User: The target is the bacterial arsenic resistance operon repressor.

Target sequence: MKLELFEKPMCCPTGICGPSVDETLVKLQENIKILQEKYSDLKVERYQPQTHGLQFMAAKDVSQFVKEEKMKALPITKVNGVIIKKGEYPTLEEIEEALRSE

Starting binder: SRAEAAVFIEHKRLWNAGDREVRRLTLYTVRHARTDREVRRLLKRVVRITKRRLKERGRDVRLSKRMLEQVLIALSFFVEGRREMEEKARAQ

Backbone model:
């Protein structure tokens, strides 16, 4: 099982790196921890454009949305190769539903 | 393809190593290119420099027109990401 997050550029891999804390990113990190504890075979990959340009290029569906909307298209979430959310992060429930539908 | 990846990876290596020519032109693109056409033009120059560095290391990488387009797409993500990071840093 694979969860891929194509994210806006951030100062560090999690985006939680200074005194100004984005609660959305904190919630995301908490949800990832829950998912990894619950699904031991789940691989989570987080991609930022300034670091992972090859991964963005390789994901033709993702790169098309970014071509059209630039950074506003992000974040884009893929579960097992299928986009499940665009423009905002999915909820824990949305990720789990996508994992079960596989 | 393998050729496209080799060029992008070499650019990243040169960027991280502080190669003067690559850093200068990439940063100029990040900071001063105003249109997609300008970004594309400047990144083609970045690719030429990067291929020259690969050739100096014994790797002669040939890119078809389609392969070049893919490399330019990957590098445009690098540029756009760097641009947003620099804008955020200035706002702090």
């Amino acid at each position: 099982m694979k969860l891929e997050l194509f994210e806006k550029p951030m100062c560090c891999p999690t985006g939680i790196c200074g005194p100004s804390v984005d609660e959305t990113l904190v919630k995301l990190q908490e949800n990832i921890k829950i998912l990894q504890e619950k699904y031991s075979d789940l691989k989570v990959e987080r991609y930022q454009p300034q670091t992972h340009g090859l991964q963005f290029m390789a994901a033709k569906d993702v790169s098309q949305f970014v071509k059209e909307e630039k950074m506003k298209a992000l974040p884009i979430t893929k579960v097992n190769g299928v986009i499940i959310k665009k423009g905002e992060y999915p909820t824990l429930e949305e990720i789990e539903e996508a994992l079960r539908s596989e | 393809s393998r050729a496209e990846a080799a060029v992008f990876i070499e650019h990243k290596r040169l960027w991280n190593a502080g190669d003067r020519e690559v850093r200068r032109l990439t940063l100029y693109t990040v900071r001063h290119a105003r249109t997609d056409r300008e970004v594309r033009r400047l990144l083609k120059r970045v690719v030429r420099i990067t291929k020259r560095r690969l050739k100096e290391r014994g790797r002669d990488v040939r890119l078809s027109k389609r392969m070049l387009e893919q490399v330019l797409i990957a590098l445009s993500f690098f540029v756009e990401g760097r641009r947003e990071m620099e804008e955020k840093a200035r706002a702090q």

Reply: All structures and binding effects described here are computed, not measured.

User: Can mutating binder lysine 12 to valine, aspartate 36 to valine, phenylalanine 77 to asparagine and phenylalanine 78 to tyrosine be regarded as beneficial?

Reply: Lys12 hydrogen-bonds to the backbone of target Thr51, and Asp36 forms a salt bridge with target Lys70. Phe77 nestles among the target's Pro49, Phe56, Ser63 and Val66, and Phe78 rests on its Gln50. The combination is predicted to be detrimental, so the starting design remains the baseline. No reliable binding pose emerges. Putting polar asparagine in a mostly hydrophobic pocket may contribute, but no mutation is isolated.

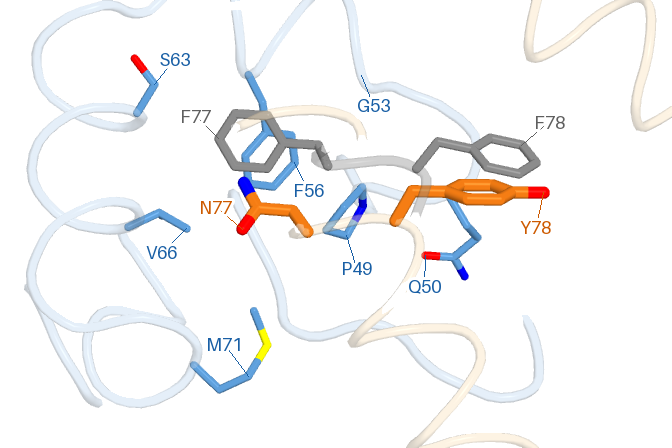
Phenylalanine 77 to asparagine and phenylalanine 78 to tyrosine, with old side chains gray, new ones orange and target residues, including Pro49, Gln50 and Phe56, blue. Throughout, dashed lines are the polar contacts of just the one model drawn; the description keeps to bonds found in a majority of the models.

User: Does changing phenylalanine 8 to aspartate, phenylalanine 77 to methionine, phenylalanine 78 to leucine and arginine 82 to lysine give better affinity?

Reply: Phe8 lies against target Gly53 and Leu54, and Phe77 fills the pocket. Phe78 meets target Gln50, which Arg82 only grazes. Predicted affinity is poorer. The binder cannot be placed with confidence, perhaps because three aromatic contacts change at once.

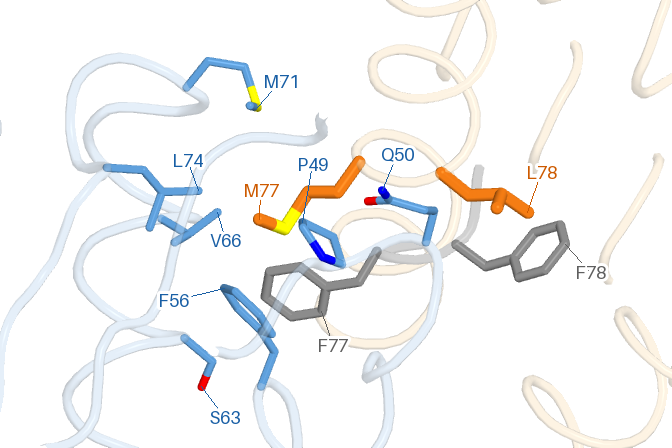
Phenylalanine 77 to methionine and phenylalanine 78 to leucine, near target Pro49, Gln50 and Phe56.

User: Would lysine 12 to asparagine, glutamine 70 to tyrosine, alanine 74 to asparagine and glutamate 80 to asparagine be worth keeping?

Reply: Lys12 bonds to target Thr51, and Glu80 contacts target Met71. Gln70 and Ala74 press on target Met57, with Gln70 also hydrogen-bonding to target Lys60. No, modelled binding declines. The pose is uncertain, so crowding around Met57 is only one possible cause.

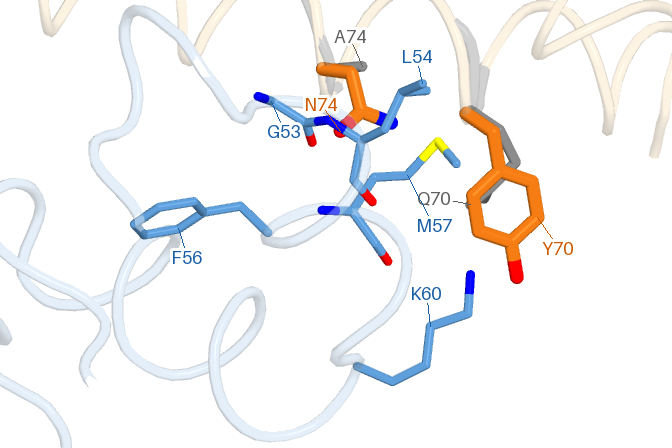
Glutamine 70 to tyrosine and alanine 74 to asparagine, overlaid on the baseline pose near target Met57 and Lys60.

User: Compared with the baseline, does alanine 74 to glycine improve binding?

Reply: Ala74, in the binder's fourth helix, sets its methyl group against target Met57. No, predicted binding declines, and no dependable pose results. Glycine removes that methyl and tends to loosen helices, and either effect could be responsible.

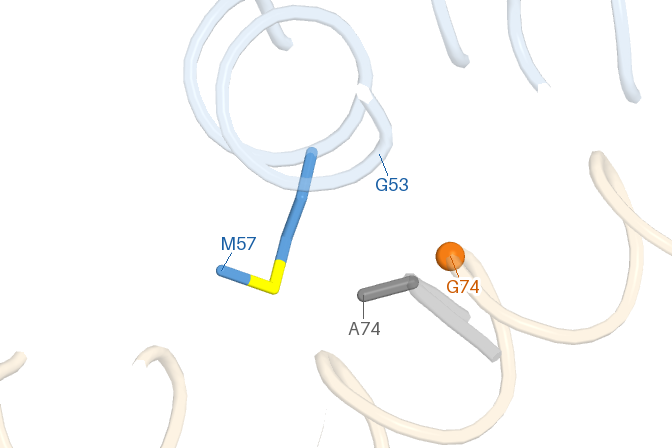
Alanine 74 to glycine, beside target Gly53 and Met57.

User: Can phenylalanine 77 to tyrosine be considered beneficial?

Reply: Phe77 occupies the pocket formed by target Pro49, Phe56, Ser63 and Val66. No, the mutation is computed to be detrimental. There is no trustworthy pose, but the added hydroxyl may lack room or a hydrogen-bonding partner at the tip of the ring.

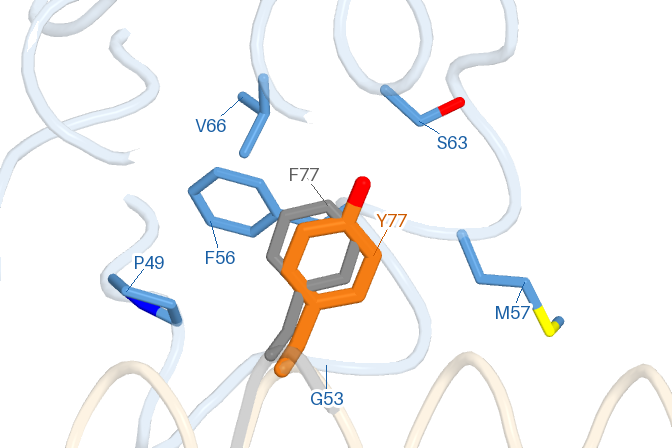
Phenylalanine 77 to tyrosine, among target Pro49, Phe56, Ser63 and Val66.

User: Does glutamate 84 to tyrosine give better affinity than the baseline has?

Reply: Glu84, farther along the fourth helix, lies against target Pro9 and Met71. Yes, predicted affinity is far better, and this variant becomes the baseline. Tyr84 touches the same residues, and its broad ring probably suits their nonpolar surfaces better than a carboxylate, which is costly to withdraw from water.

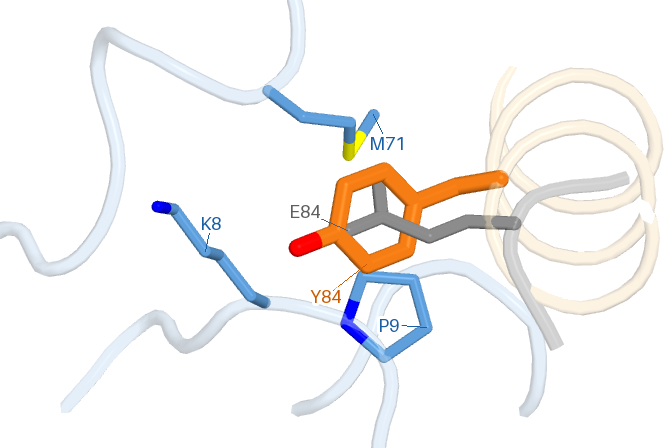
Glutamate 84 to tyrosine, beside target Lys8, Pro9 and Met71.

User: If phenylalanine 77 to isoleucine were adopted, would it be worth keeping?

Reply: Phe77 still contacts target Pro49, Phe56, Ser63 and Val66. No, computed binding declines. Ile77 reaches the same residues, but packing shifts elsewhere. Binder Glu4, Ile9 and Glu80 gain contact with target Met57, Leu54 and Lys70 respectively, while Ile73 loses target Met57 and Ala74 loses target Leu54. The smaller, branched side chain may seat the binder less favorably.

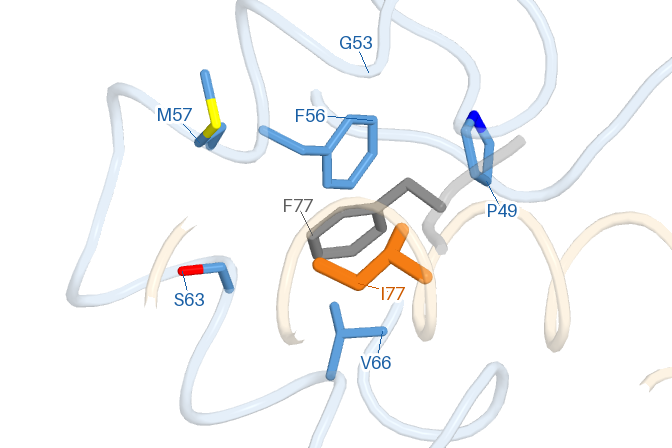
Phenylalanine 77 to isoleucine, among target Pro49, Phe56, Ser63 and Val66.

User: Is binding improved over the baseline with glutamate 4 to valine?

Reply: Glu4, in the first helix, only brushes target Leu54. Yes, predicted binding improves, and the mutation joins the baseline. Val4 lightly touches target Leu54 and Met57. Such faint contacts explain little, though removing a charge beside hydrophobic residues may help.

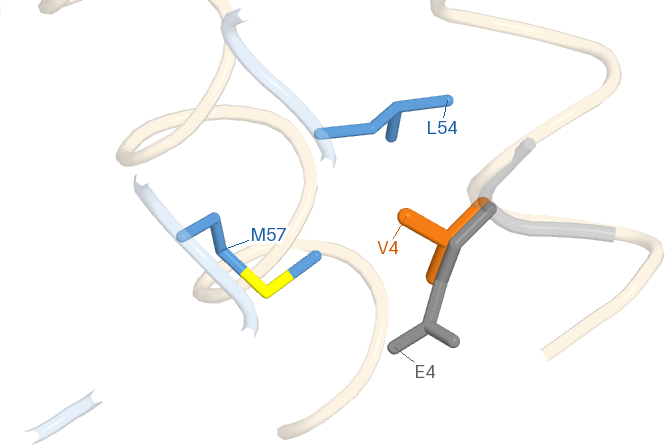
Glutamate 4 to valine, near target Leu54 and Met57.

User: Are isoleucine 9 to asparagine, lysine 12 to leucine, lysine 65 to arginine and phenylalanine 77 to isoleucine beneficial together?

Reply: Ile9 and Lys65 make no consistent target contact, Lys12 now just grazes target Thr51, and Phe77 sits in its pocket. Yes, the set is predicted to be beneficial, and all four enter the baseline. Leu12 packs against target Thr51, Asn9 skims target Leu54, and Arg65 has no stable partner. Ile77 contacts target Pro49, Gly53, Phe56 and Val66, and Glu80 gains packing with target Lys70. Leucine's nonpolar contact may help, but credit cannot be assigned, and Ile77 alone is unfavorable in the earlier background.

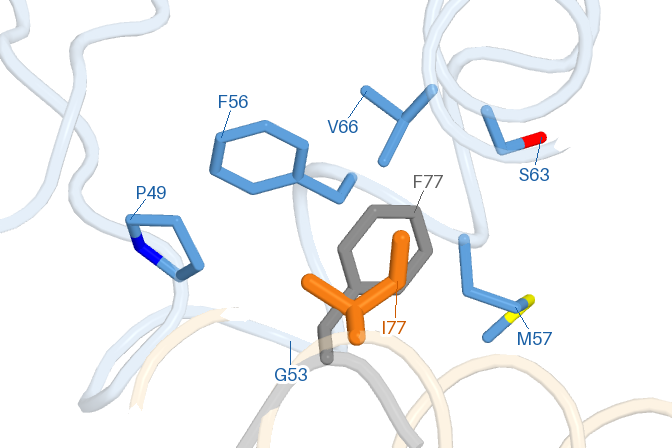
Phenylalanine 77 to isoleucine, among target Pro49, Gly53, Phe56 and Val66.

User: Does phenylalanine 8 to aspartate give this binder better affinity?

Reply: Phe8 covers target Gly53 and Leu54 from the first helix. No, expected affinity is far poorer, with no reliable pose. Glycine leaves a flat stretch of backbone for a ring to cover, and a short, charged aspartate probably suits neither that surface nor the neighboring leucine.

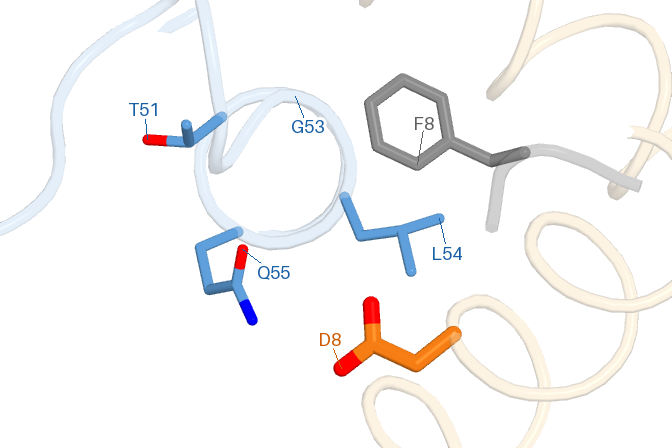
Phenylalanine 8 to aspartate, overlaid on the baseline pose near target Gly53 and Leu54.

User: Would leucine 12 to tyrosine, phenylalanine 78 to arginine, glutamate 80 to aspartate and glycine 81 to asparagine be worth adopting?

Reply: Leu12 meets target Thr51, Phe78 meets target Gln50, and Glu80 forms a salt bridge with target Lys70. Gly81 sits just within reach of target Pro9, Pro49 and Met71. No, modelled binding declines sharply, and the binder's placement is uncertain. Asparagine might crowd the gap glycine leaves, or aspartate might fall short of the lysine, but these effects cannot be separated.

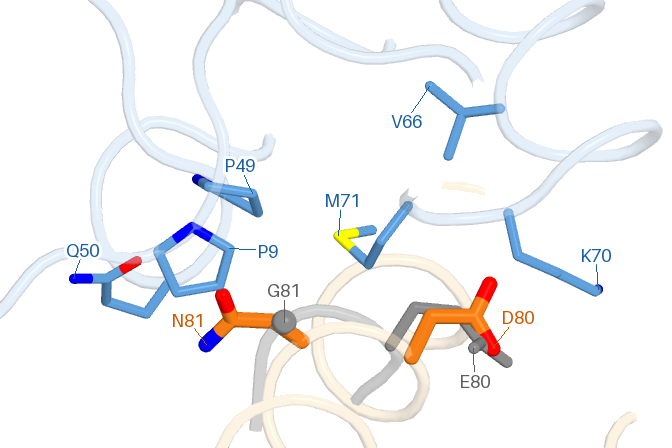
Glycine 81 to asparagine and glutamate 80 to aspartate, near target Pro9, Pro49, Lys70 and Met71.

User: Against the baseline, does arginine 66 to phenylalanine improve binding?

Reply: Arg66 puts its positive charge near another, target Lys60. No, predicted binding is on a par, so the baseline stays. Phe66 removes the like-charge pairing but finds no lasting contact, suggesting that any repulsion costs little.

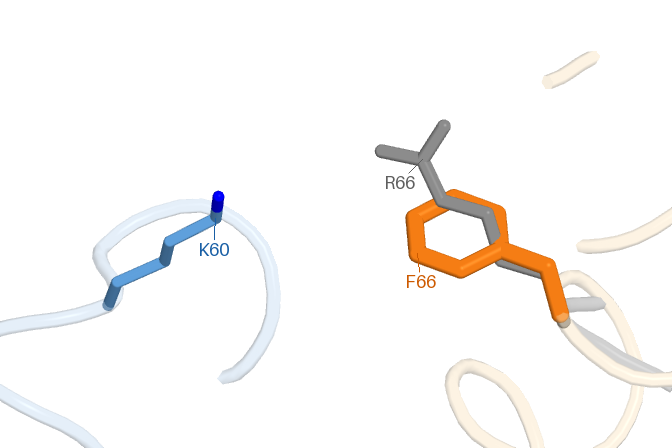
Arginine 66 to phenylalanine, near target Lys60.

User: Can alanine 5 to methionine, phenylalanine 8 to leucine, leucine 12 to phenylalanine and isoleucine 77 to serine be regarded as beneficial?

Reply: Ala5 grazes target Leu54, Phe8 covers target Gly53 and Leu54, Leu12 meets target Thr51, and Ile77 holds the pocket. No, the set is predicted to be strongly detrimental. No convincing pose appears. Shrinking the hydrophobic side chains at 8 and 77 is a plausible cause, though added bulk at 5 and 12 could also matter.

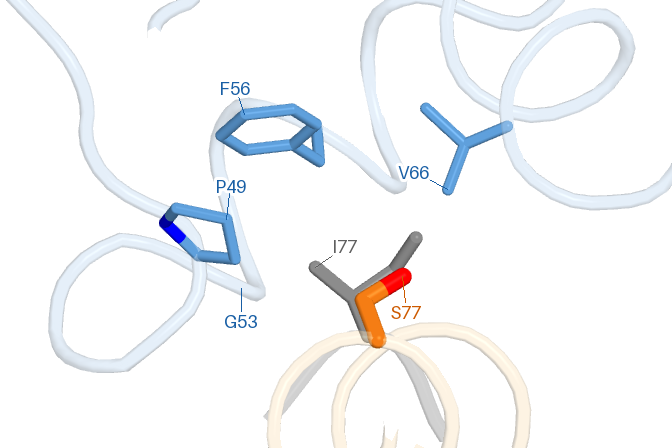
Isoleucine 77 to serine, overlaid on the baseline pose among target Pro49, Gly53, Phe56 and Val66.

User: Does isoleucine 77 to threonine give better affinity?

Reply: Ile77 contacts target Pro49, Gly53, Phe56 and Val66. No, computed affinity is about equal, and isoleucine stays. Thr77 keeps all but Val66, while Leu12 loses its packing with target Thr51. Threonine branches like isoleucine and retains a methyl group, which may preserve enough of the fit.

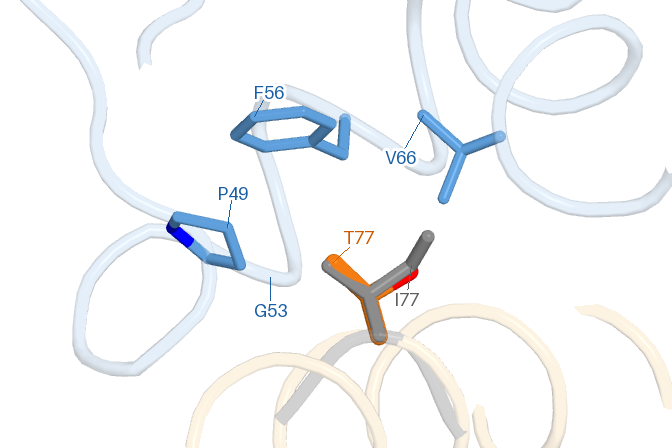
Isoleucine 77 to threonine, among target Pro49, Gly53, Phe56 and Val66.

User: Would asparagine 9 to leucine be worth keeping?

Reply: Asn9 makes only glancing contact with target Leu54. Not especially, as predicted binding barely changes. Leu9 settles against Leu54, but Leu12 loses its packing with target Thr51, so the gain and loss may cancel.

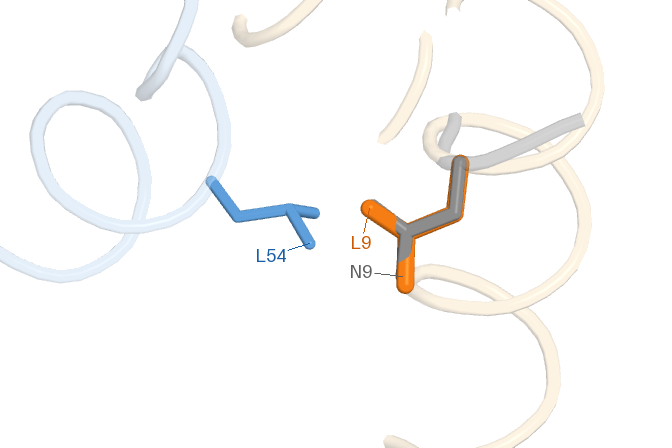
Asparagine 9 to leucine, beside target Leu54.

User: Compared with the baseline, is binding improved by glutamate 80 to phenylalanine?

Reply: Glu80 lies along target Lys70 and pairs with its charge. No, modelled binding is on a par, and glutamate stays. Phe80 keeps the packing without the salt bridge, and Leu12 again loses target Thr51. A ring against the lysine's hydrocarbon stem may compensate for the lost charge pair.

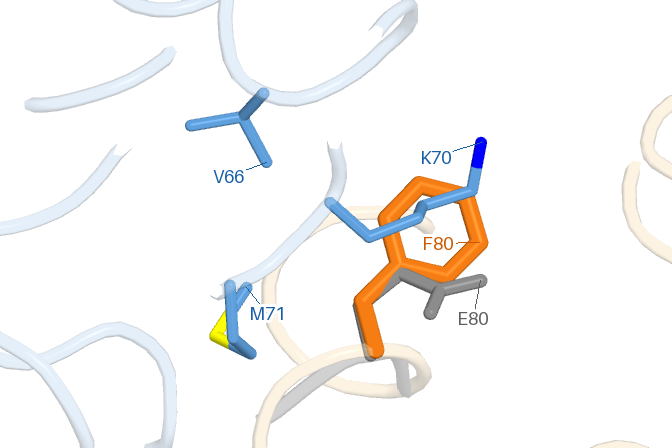
Glutamate 80 to phenylalanine, near target Val66, Lys70 and Met71.

User: Which design is best overall?

Reply: It combines glutamate 4 to valine, isoleucine 9 to asparagine, lysine 12 to leucine, lysine 65 to arginine, phenylalanine 77 to isoleucine and glutamate 84 to tyrosine. Its interface is confidently modelled, and its predicted binding is far better than the starting design's.

Final sequence: SRAVAAVFNEHLRLWNAGDREVRRLTLYTVRHARTDREVRRLLKRVVRITKRRLKERGRDVRLSRRMLEQVLIALSIFVEGRRYMEEKARAQ

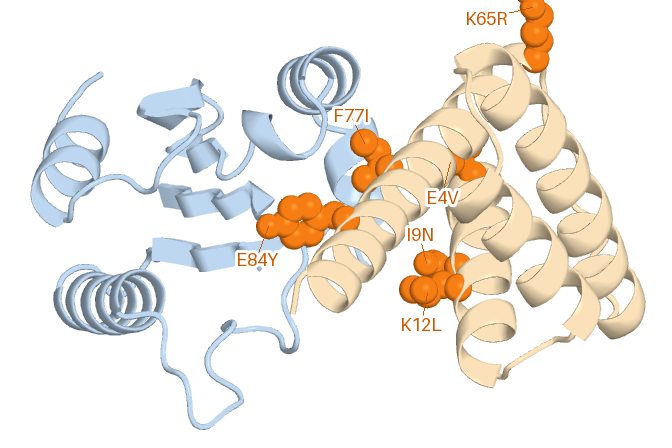
The whole final complex, with the target pale blue, the binder pale orange and side chains that differ from the start as orange spheres.

User: What does this target want from a binder?

Reply: The predictions favor mostly nonpolar packing from the binder's first and fourth helices. The strongest evidence supports aromatic rings at 84, against target Lys8, Pro9 and Met71, and at 8, over target Gly53 and Leu54. Valine is preferred to glutamate at 4, and alanine to glycine at 74, which joins Gln70 and Ile73 around target Met57.

Position 77 suits a side chain with some nonpolar bulk to meet target Pro49 and Phe56. Phenylalanine beats isoleucine in a direct comparison, although the best design carries isoleucine and tolerates threonine. Leu12 against target Thr51, Phe78 against target Gln50 and the small Gly81 are reasonable to retain, but their evidence comes only from combined mutations.

The predictions argue against acidic residues at 4, 8 and 84, glycine at 74 and tyrosine at 77. They show no clear benefit from making 9, 66 or 80 more hydrophobic, so where a nonpolar group sits matters more than simply adding one.